# Recognizing a strand edge on gamma-glutamylcyclotransferase

An exposed strand edge offers backbone hydrogen bonds, but a binder must also fit the side chains around it. On gamma-glutamylcyclotransferase from a Deltaproteobacteria bacterium, those surroundings mix small alanines, a tryptophan and charged residues. The structures and binding effects described here are model predictions, and experiments might show otherwise.

Target sequence: MARRPRSQTRVKSGGQRPARLFVYGTLRDAERLAAVIGAASAWRQLGAATIRGRLYDLGPYPAARPGRNPSERVRGVVFEFADGAAALLPLDEYEETVATGLYARRRTRARLAAGRTLAAWFYVYRRPVRGLPRIASGDWSQRR

Starting minibinder, 63 residues: MIKLSDMPFGLTEEDLKKKGWTLSPEPPATYKDENGKTRKATIVFIRDKKGNIVMSWPVPDDQ

Backbone model:
């Protein structure tokens, strides 16, 4: 049945619904993202971005919480997937396995360094942040 | 069997040249499909001048 290897969609066009993900922790590394996504979807990096929120230090990885204060931002990267439904499956599994199910996927608006603002998903920490050190810079790669 | 005409997101070979981005095919990799079955595909990467992966897409094994 080689004639229809991707009968439902083509990456260039078709019925696929793209999705965007704002990442602020380990998935900022595109090599790691590539390993998680595998062959599930085509994807591209849209670039450095921020969302409104605060970042906290869990030790081995960060905890982001959304907020409404425009001066409080979390720094990260946005990726775009050609097939959002397919890409989100291994991403949710990765977050359950590595982050022990302590995160939930939520919608947000990400501001790209190039100026464009767009809707994206991100993984929000579900537990209380009371008592955790805040990373005032909002940047896990330069946490202090 | 990797053709630049199959590049996703509407990018062209001229776009890669303008950005200094290069194609970096990798050996076939495995993944689990929606049903948990292991499959193979070639994963194509496009890298920027610093070697960072900026785009990726799968090329299924010939069928």
């Amino acid at each position: 049945m080689a004639r229809r290897p991707r009968s439902q969609t083509r990456v260039k066009s078709g019925g696929q619904r793209p999705a965007r993900l704002f990442v602020y922790g380990t998935l900022r590394d595109a090599e790691r993202l590539a390993a998680v996504i595998g062959a599930a979807s085509a994807w591209r990096q849209l670039g450095a971005a921020t969302i409104r929120g605060r970042l906290y230090d869990l030790g081995p990885y960060p905890a982001a919480r959304p907020g409404r204060n425009p001066s409080e931002r979390v720094r990260g990267v946005v990726f775009e997937f050609a097939d959002g439904a397919a890409a989100l499956l291994p991403l949710d599994e990765y977050e359950e396995t590595v982050a022990t199910g302590l995160y939930a996927r939520r919608r947000t608006r990400a501001r790209l360094a190039a100026g464009r603002t767009l809707a994206a998903w991100f993984y929000v920490y579900r537990r209380p942040v009371r008592g955790l050190p805040r990373i005032a810079s909002g940047d896990w790669s330069q946490r202090r | 069997m990797i053709k630049l005409s199959d590049m996703p997101f509407g990018l062209t070979e001229e776009d890669l040249k303008k950005k200094g981005w290069t194609l970096s095919p990798e050996p076939p990799a495995t993944y689990k499909d929606e049903n948990g079955k292991t499959r193979k595909a070639t994963i194509v990467f496009i890298r920027d001048k610093k070697g960072n992966i900026v785009m990726s897409w799968p090329v299924p094994d010939d069928q």

Initially, binder Val54 and Ser56 pair through their backbones with target Gln45 and Trp43. Binder Phe9 lies against target Ala42, Trp43, Arg44, Glu80 and Ala82, while binder Ile53 meets target Ala30, Glu31 and Trp43. All substitutions are in the binder. Each variant is compared with the template, the best design so far, and its substitutions are kept only if it ranks better.

## Variant 1

With phenylalanine 9 to tyrosine and methionine 55 to glycine, predicted affinity falls. Tyr9 hydrogen-bonds to the backbone of target Glu80 and Ala82 but no longer packs against them or Ala42. Gly55 only grazes target Arg44, where methionine rested. The new bonds may not repay the lost packing.

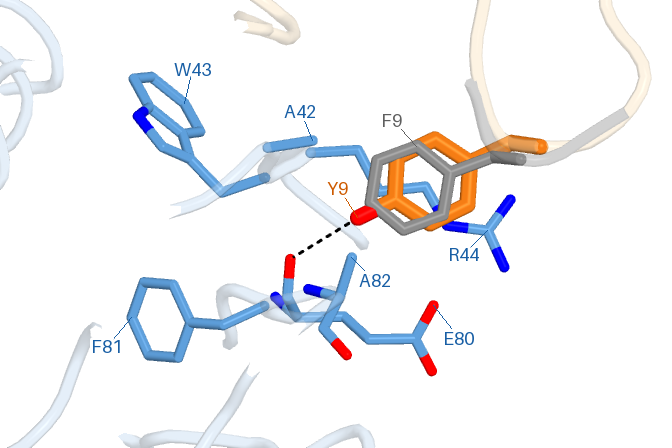
Phenylalanine 9 (old side chain, gray) to tyrosine (new, orange), with target residues including Trp43, Glu80 and Ala82 (blue). Dashes in these pictures mark polar contacts in a single prediction; the text follows the consensus of the predictions, so the two can differ.

## Variant 2

Methionine 7 to phenylalanine and threonine 30 to glutamate raise predicted affinity, giving a new template. Phe7 merely brushes target Ala42, and position 30 still has no lasting contact. The benefit may be indirect: the binder shifts, bringing its Pro8, Phe9 and Pro58 against target Ala82, Phe81 and Ser41, respectively.

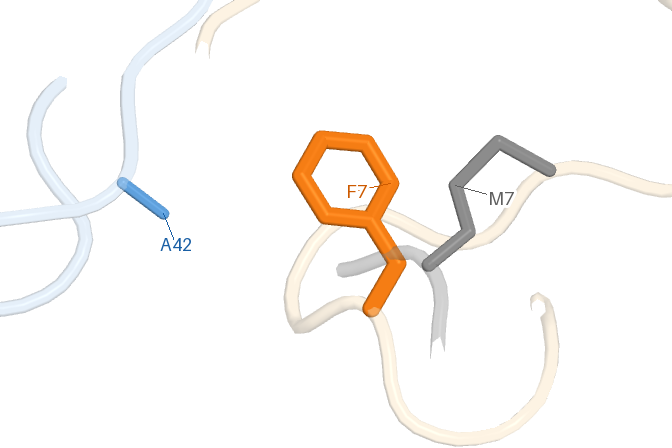
Methionine 7 to phenylalanine, beside target Ala42.

## Variant 3

Combining phenylalanine 7 to leucine, phenylalanine 9 to aspartate and valine 54 to alanine makes the modelled interaction much weaker. Ala54 preserves the backbone pairing, but Asp9 keeps none of the ring's contacts, and binder Leu7 and Pro8 also disengage. A short carboxylate is probably a poor replacement for a broad nonpolar surface.

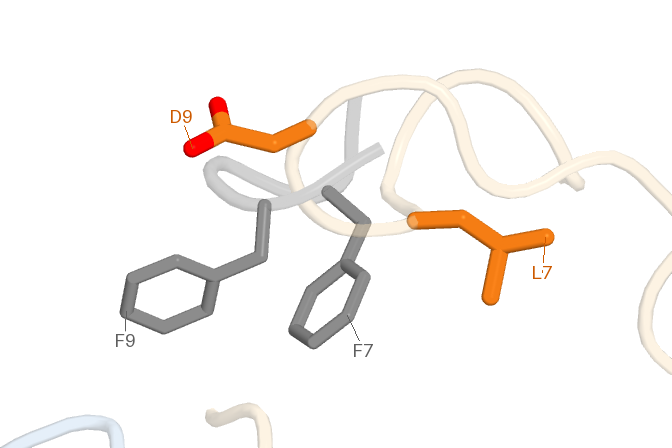
Phenylalanine 9 to aspartate and phenylalanine 7 to leucine, with the old binder superimposed on the new pose.

## Variant 4

The variant carrying phenylalanine 45 to tryptophan, valine 54 to alanine and proline 58 to phenylalanine ranks far worse. Trp45 still meets target Ala34, and Ala54 stays paired. Phe58 trades target Ala42 for Ala40 as the binder moves. Added bulk may disturb the fit, though the contacts hardly explain so large a loss.

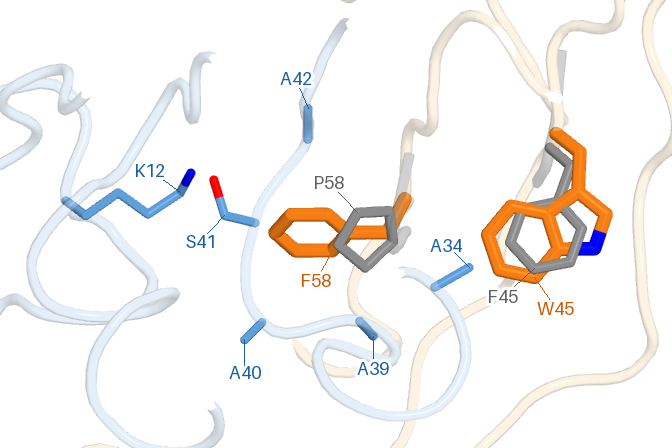
Proline 58 to phenylalanine and phenylalanine 45 to tryptophan, with target Ala34, Ala39, Ala40 and Ala42.

## Variant 5

Phenylalanine 7 to methionine, glutamate 30 to glutamine and glutamate 34 to histidine lower predicted affinity. None of the new side chains holds onto the target. However, the contacts that binder Pro8, Phe9 and Pro58 gained in variant 2 disappear, again suggesting an effect on how the binder sits.

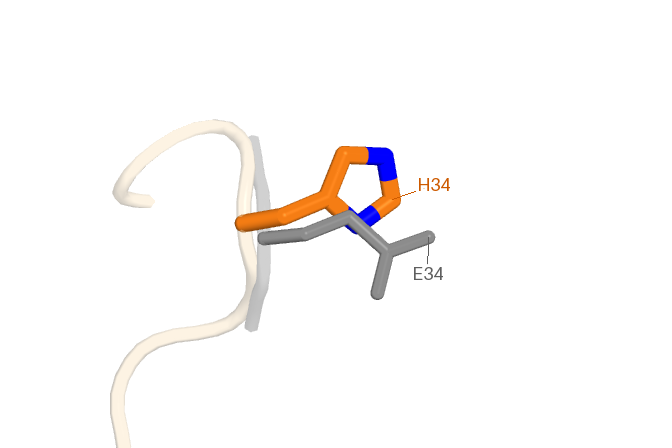
Glutamate 34 to histidine, with the old binder superimposed on the new pose.

## Variant 6

After phenylalanine 45 to tyrosine, arginine 47 to isoleucine and proline 58 to lysine, predicted affinity falls sharply. Tyr45 stays on target Ala34, but Ile47 cannot keep the salt bridge to target Glu31. Lys58 hydrogen-bonds to the backbone of target Ala39 while giving up Ser41 and Ala42. Either loss could contribute.

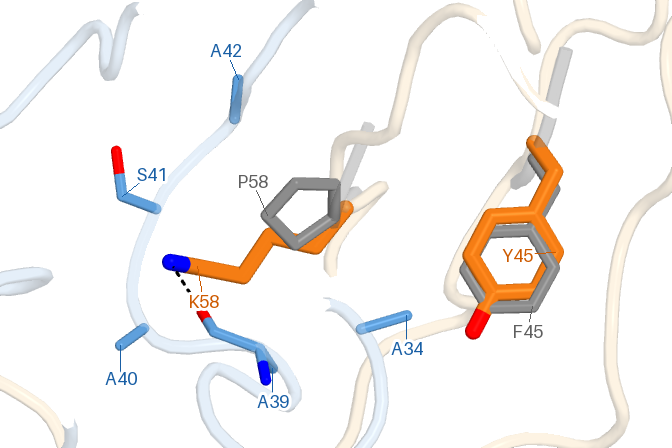
Proline 58 to lysine and phenylalanine 45 to tyrosine, with target Ala34, Ala39, Ser41 and Ala42.

## Variant 7

Arginine 47 to serine with serine 56 to methionine weakens the modelled interaction. Met56 retains the backbone bond to target Trp43 and additionally reaches target Ile37, while Ser47 forfeits the salt bridge. The extra nonpolar contact apparently fails to offset the cost of this pair.

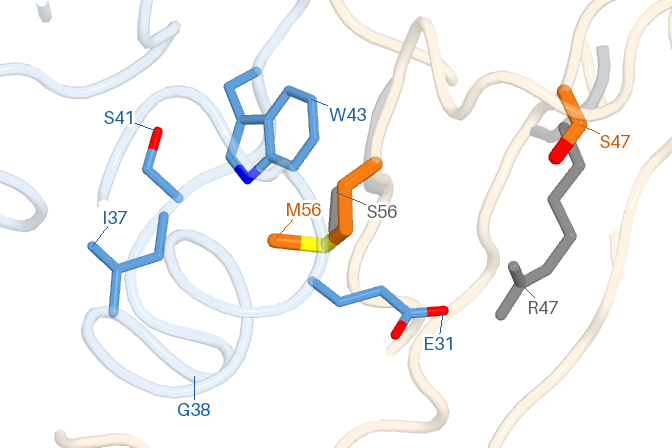
Serine 56 to methionine and arginine 47 to serine, with target Glu31, Ile37 and Trp43.

## Variant 8

With glutamate 30 to arginine and isoleucine 53 to threonine, the design ranks far worse. Thr53 still touches target Trp43 but replaces packing against target Glu31 with a hydrogen bond. This spot may prefer a larger nonpolar group, although the charge reversal at binder position 30 could matter even without direct contact.

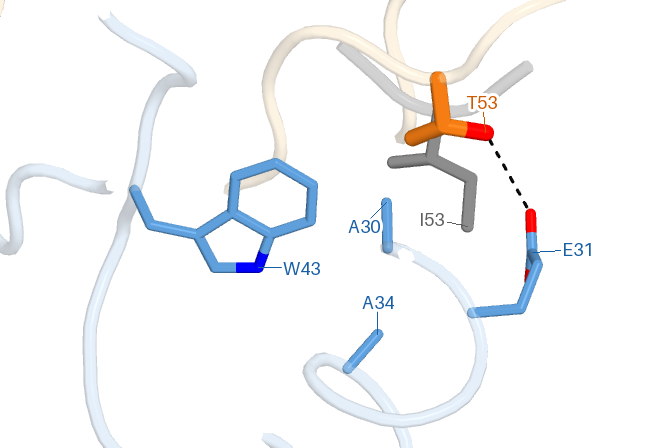
Isoleucine 53 to threonine, with target Ala30, Glu31, Ala34 and Trp43.

## Variant 9

Proline 27 to methionine, methionine 55 to glycine and proline 58 to serine strengthen the modelled interaction, and all enter the template. Met27 reaches target Ala34 and Ala35, which proline did not engage. This nonpolar contact may outweigh the losses: Gly55 largely releases target Arg44, and Ser58 keeps only target Ala39. Gly55, also present in variant 1, is thus tolerable in this combination.

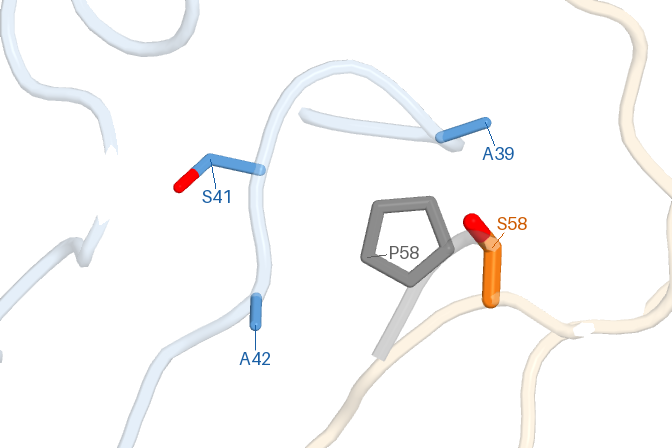
Proline 58 to serine, with target Ala39, Ser41 and Ala42.

## Variant 10

Pairing phenylalanine 9 to glutamate with glutamate 34 to tryptophan gives a variant that ranks far worse. The binder cannot be placed reliably, so its new contacts are unknown. Because binder Glu34 had no stable partner on the target, removal of the well-packed Phe9 is the likelier cause.

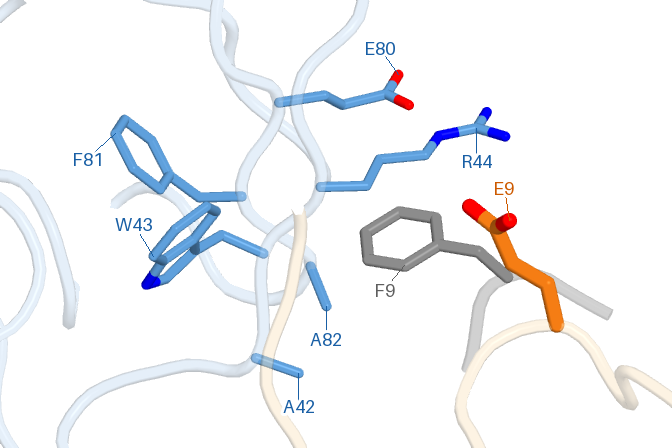
Phenylalanine 9 to glutamate, overlaid on the template's pose, with target Trp43, Arg44 and Glu80.

## Variant 11

When phenylalanine 9 to glutamate accompanies glutamate 34 to glutamine, predicted affinity falls steeply. Glu9 forms salt bridges with target Arg44 and Arg116 but abandons the ring's other partners, and Gln34 only skims target Leu89. Complementary charge seems unable to replace aromatic packing here.

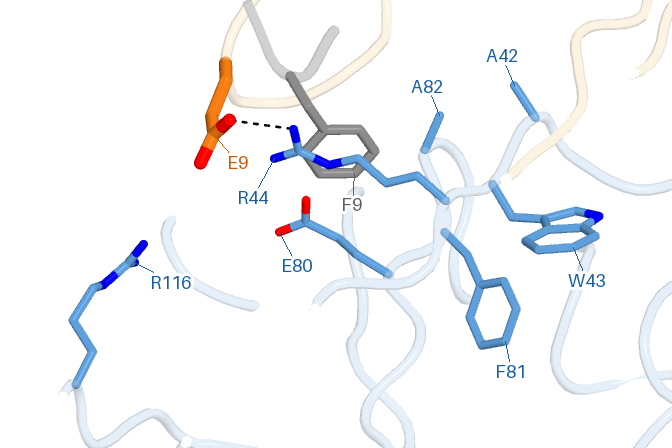
Phenylalanine 9 to glutamate, with target Trp43, Arg44, Glu80 and Arg116.

## Variant 12

Glutamate 34 to glutamine and isoleucine 43 to phenylalanine leave the modelled interaction weaker. Gln34 stays free of the target, while Phe43 loses isoleucine's contact with target Ala39. Binder Met27 also leaves target Ala34 and Ala35, so the larger ring may be altering how the binder sits.

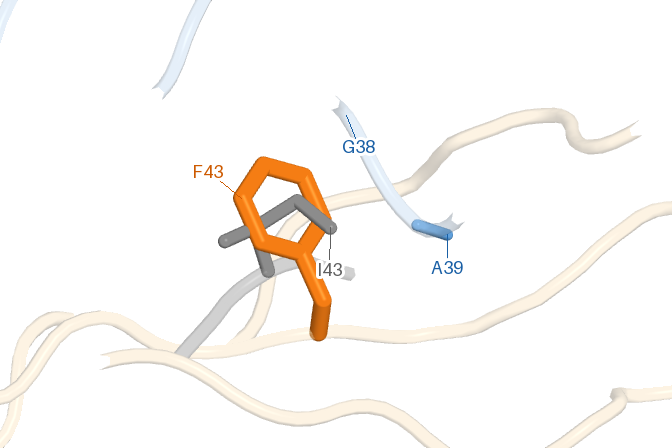
Isoleucine 43 to phenylalanine, with target Gly38 and Ala39.

## Variant 13

Phenylalanine 9 to proline plus tyrosine 31 to arginine brings a large fall in predicted affinity. Arg31 settles against target Ala39, which tyrosine only brushed, but Pro9 retains just a glancing contact with target Arg44. Proline probably cannot span the patch that phenylalanine covers, and may also reshape the loop.

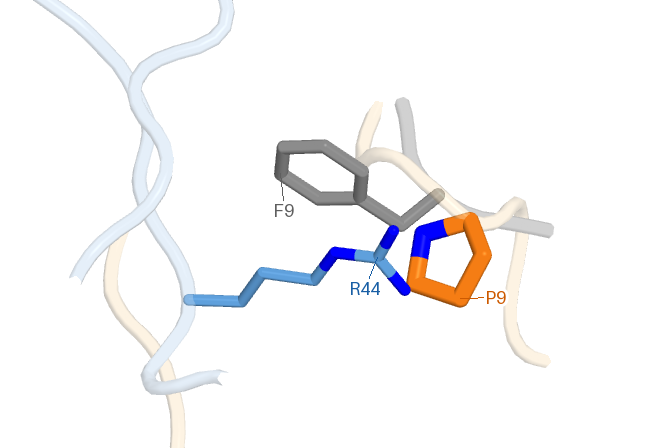
Phenylalanine 9 to proline near target Arg44, with the old binder superimposed on the new pose.

## Variant 14

A variant with phenylalanine 9 to tyrosine, valine 54 to isoleucine and tryptophan 57 to phenylalanine ranks worse. Ile54 maintains the backbone pairing, while Phe57 has less hold on target Ala42 than tryptophan did. Tyr9 again exchanges packing for hydrogen bonds to target Glu80 and Ala82, which may not repay stripping water from its hydroxyl.

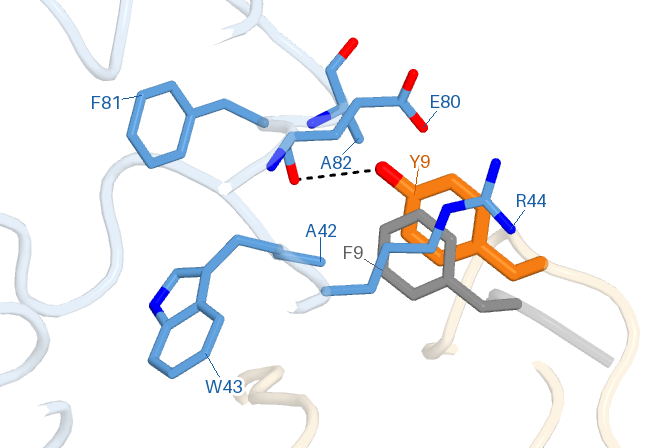
Phenylalanine 9 to tyrosine, with target Ala42, Glu80 and Ala82.

## Variant 15

With just phenylalanine 9 to tyrosine and tryptophan 57 to phenylalanine, predicted affinity still falls, so the decline does not require Ile54. Phe57 keeps its contact with target Ala42, and Tyr9 repeats its exchange. Shared with variants 1 and 14, tyrosine is the likely cause, though it is never tested alone.

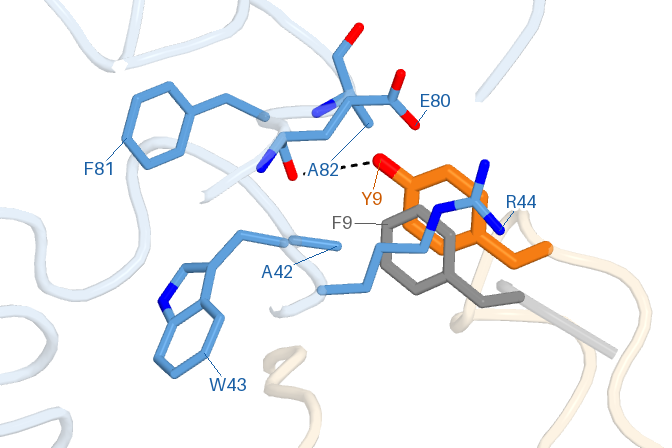
Phenylalanine 9 to tyrosine, with target Trp43, Arg44, Glu80 and Ala82.

## Variant 16

Together, phenylalanine 9 to methionine, alanine 29 to tyrosine and arginine 47 to glutamine greatly weaken the modelled interaction. Met9 reaches all the ring's partners, and Tyr29 lies against target Gly38 and Ala39. However, the salt bridge to target Glu31 disappears, and binder Met27 and Ile43 lose their packing. A flexible chain may replace a flat ring poorly, but these effects cannot be separated.

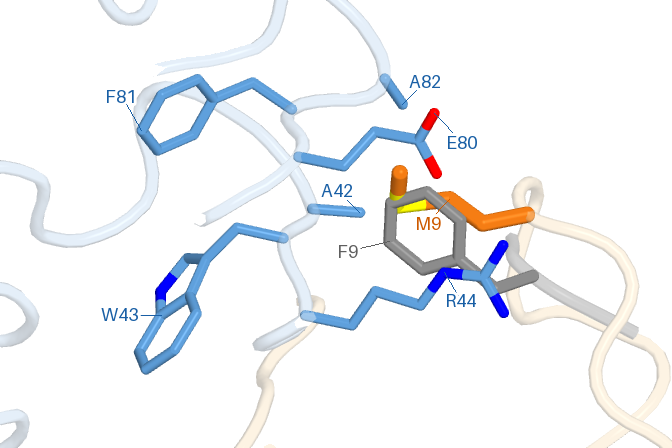
Phenylalanine 9 to methionine, with target Trp43, Arg44, Phe81 and Ala82.

## Variant 17

With arginine 47 to histidine and isoleucine 53 to methionine, predicted affinity rises, and this variant becomes the template. His47 gives up the salt bridge, while Met53 keeps isoleucine's partners. The binder shifts: its Glu30 forms a backbone hydrogen bond with target Ala39 and its Tyr31 packs there, as its Met27 and Ile43 disengage. Unbranched methionine may allow this rearrangement, though histidine could also contribute.

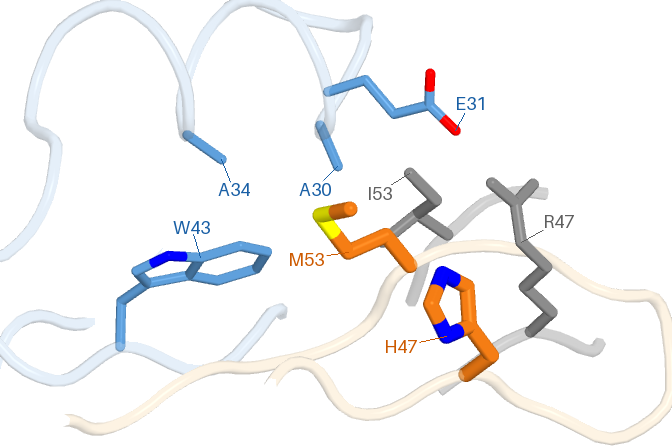
Isoleucine 53 to methionine and arginine 47 to histidine, with target Ala30, Glu31, Ala34 and Trp43.

## Variant 18

The combination of aspartate 6 to glutamate, phenylalanine 9 to isoleucine and methionine 53 to valine ranks far worse. No dependable binding arrangement emerges. Binder Asp6 had no persistent contact, so the smaller, branched residues at positions 9 and 53 are the more plausible cause.

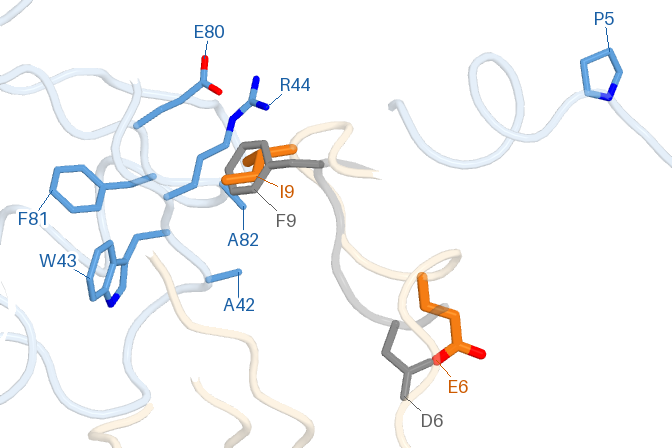
Phenylalanine 9 to isoleucine and aspartate 6 to glutamate, with target Pro5, Trp43, Arg44 and Glu80.

## What the target asks of a binder

Variant 17 is the best overall. It ranks far better than the start, has a confidently predicted interface, and also carries the substitutions of variants 2 and 9.

Final sequence: MIKLSDFPFGLTEEDLKKKGWTLSPEMPAEYKDENGKTRKATIVFIHDKKGNMVGSWSVPDDQ

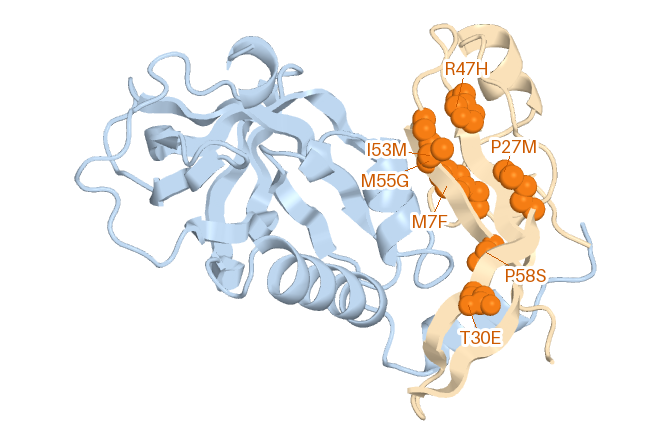
The final complex, with the target pale blue, the binder pale orange and side chains that differ from the start as orange spheres.

The predictions favor backbone pairing flanked by nonpolar side chains. Binder Val54 and Ser56 pair with target Gln45 and Trp43, while the backbone of binder Glu30 and the ring of binder Tyr31 engage target Ala39. Position 9 favors phenylalanine, spread over target residues 42 to 44 and 80 to 82 with binder Pro8 alongside. Position 53 appears to want a sizeable nonpolar chain, such as methionine, against target Ala30, Glu31 and Trp43.

The predictions argue against replacing binder Phe9, shortening position 53 or enlarging positions 43, 45 and 58, although each such substitution comes with others. The salt bridge from binder position 47 is dispensable in at least one combination, and new side-chain hydrogen bonds or salt bridges are best avoided where they cost packing.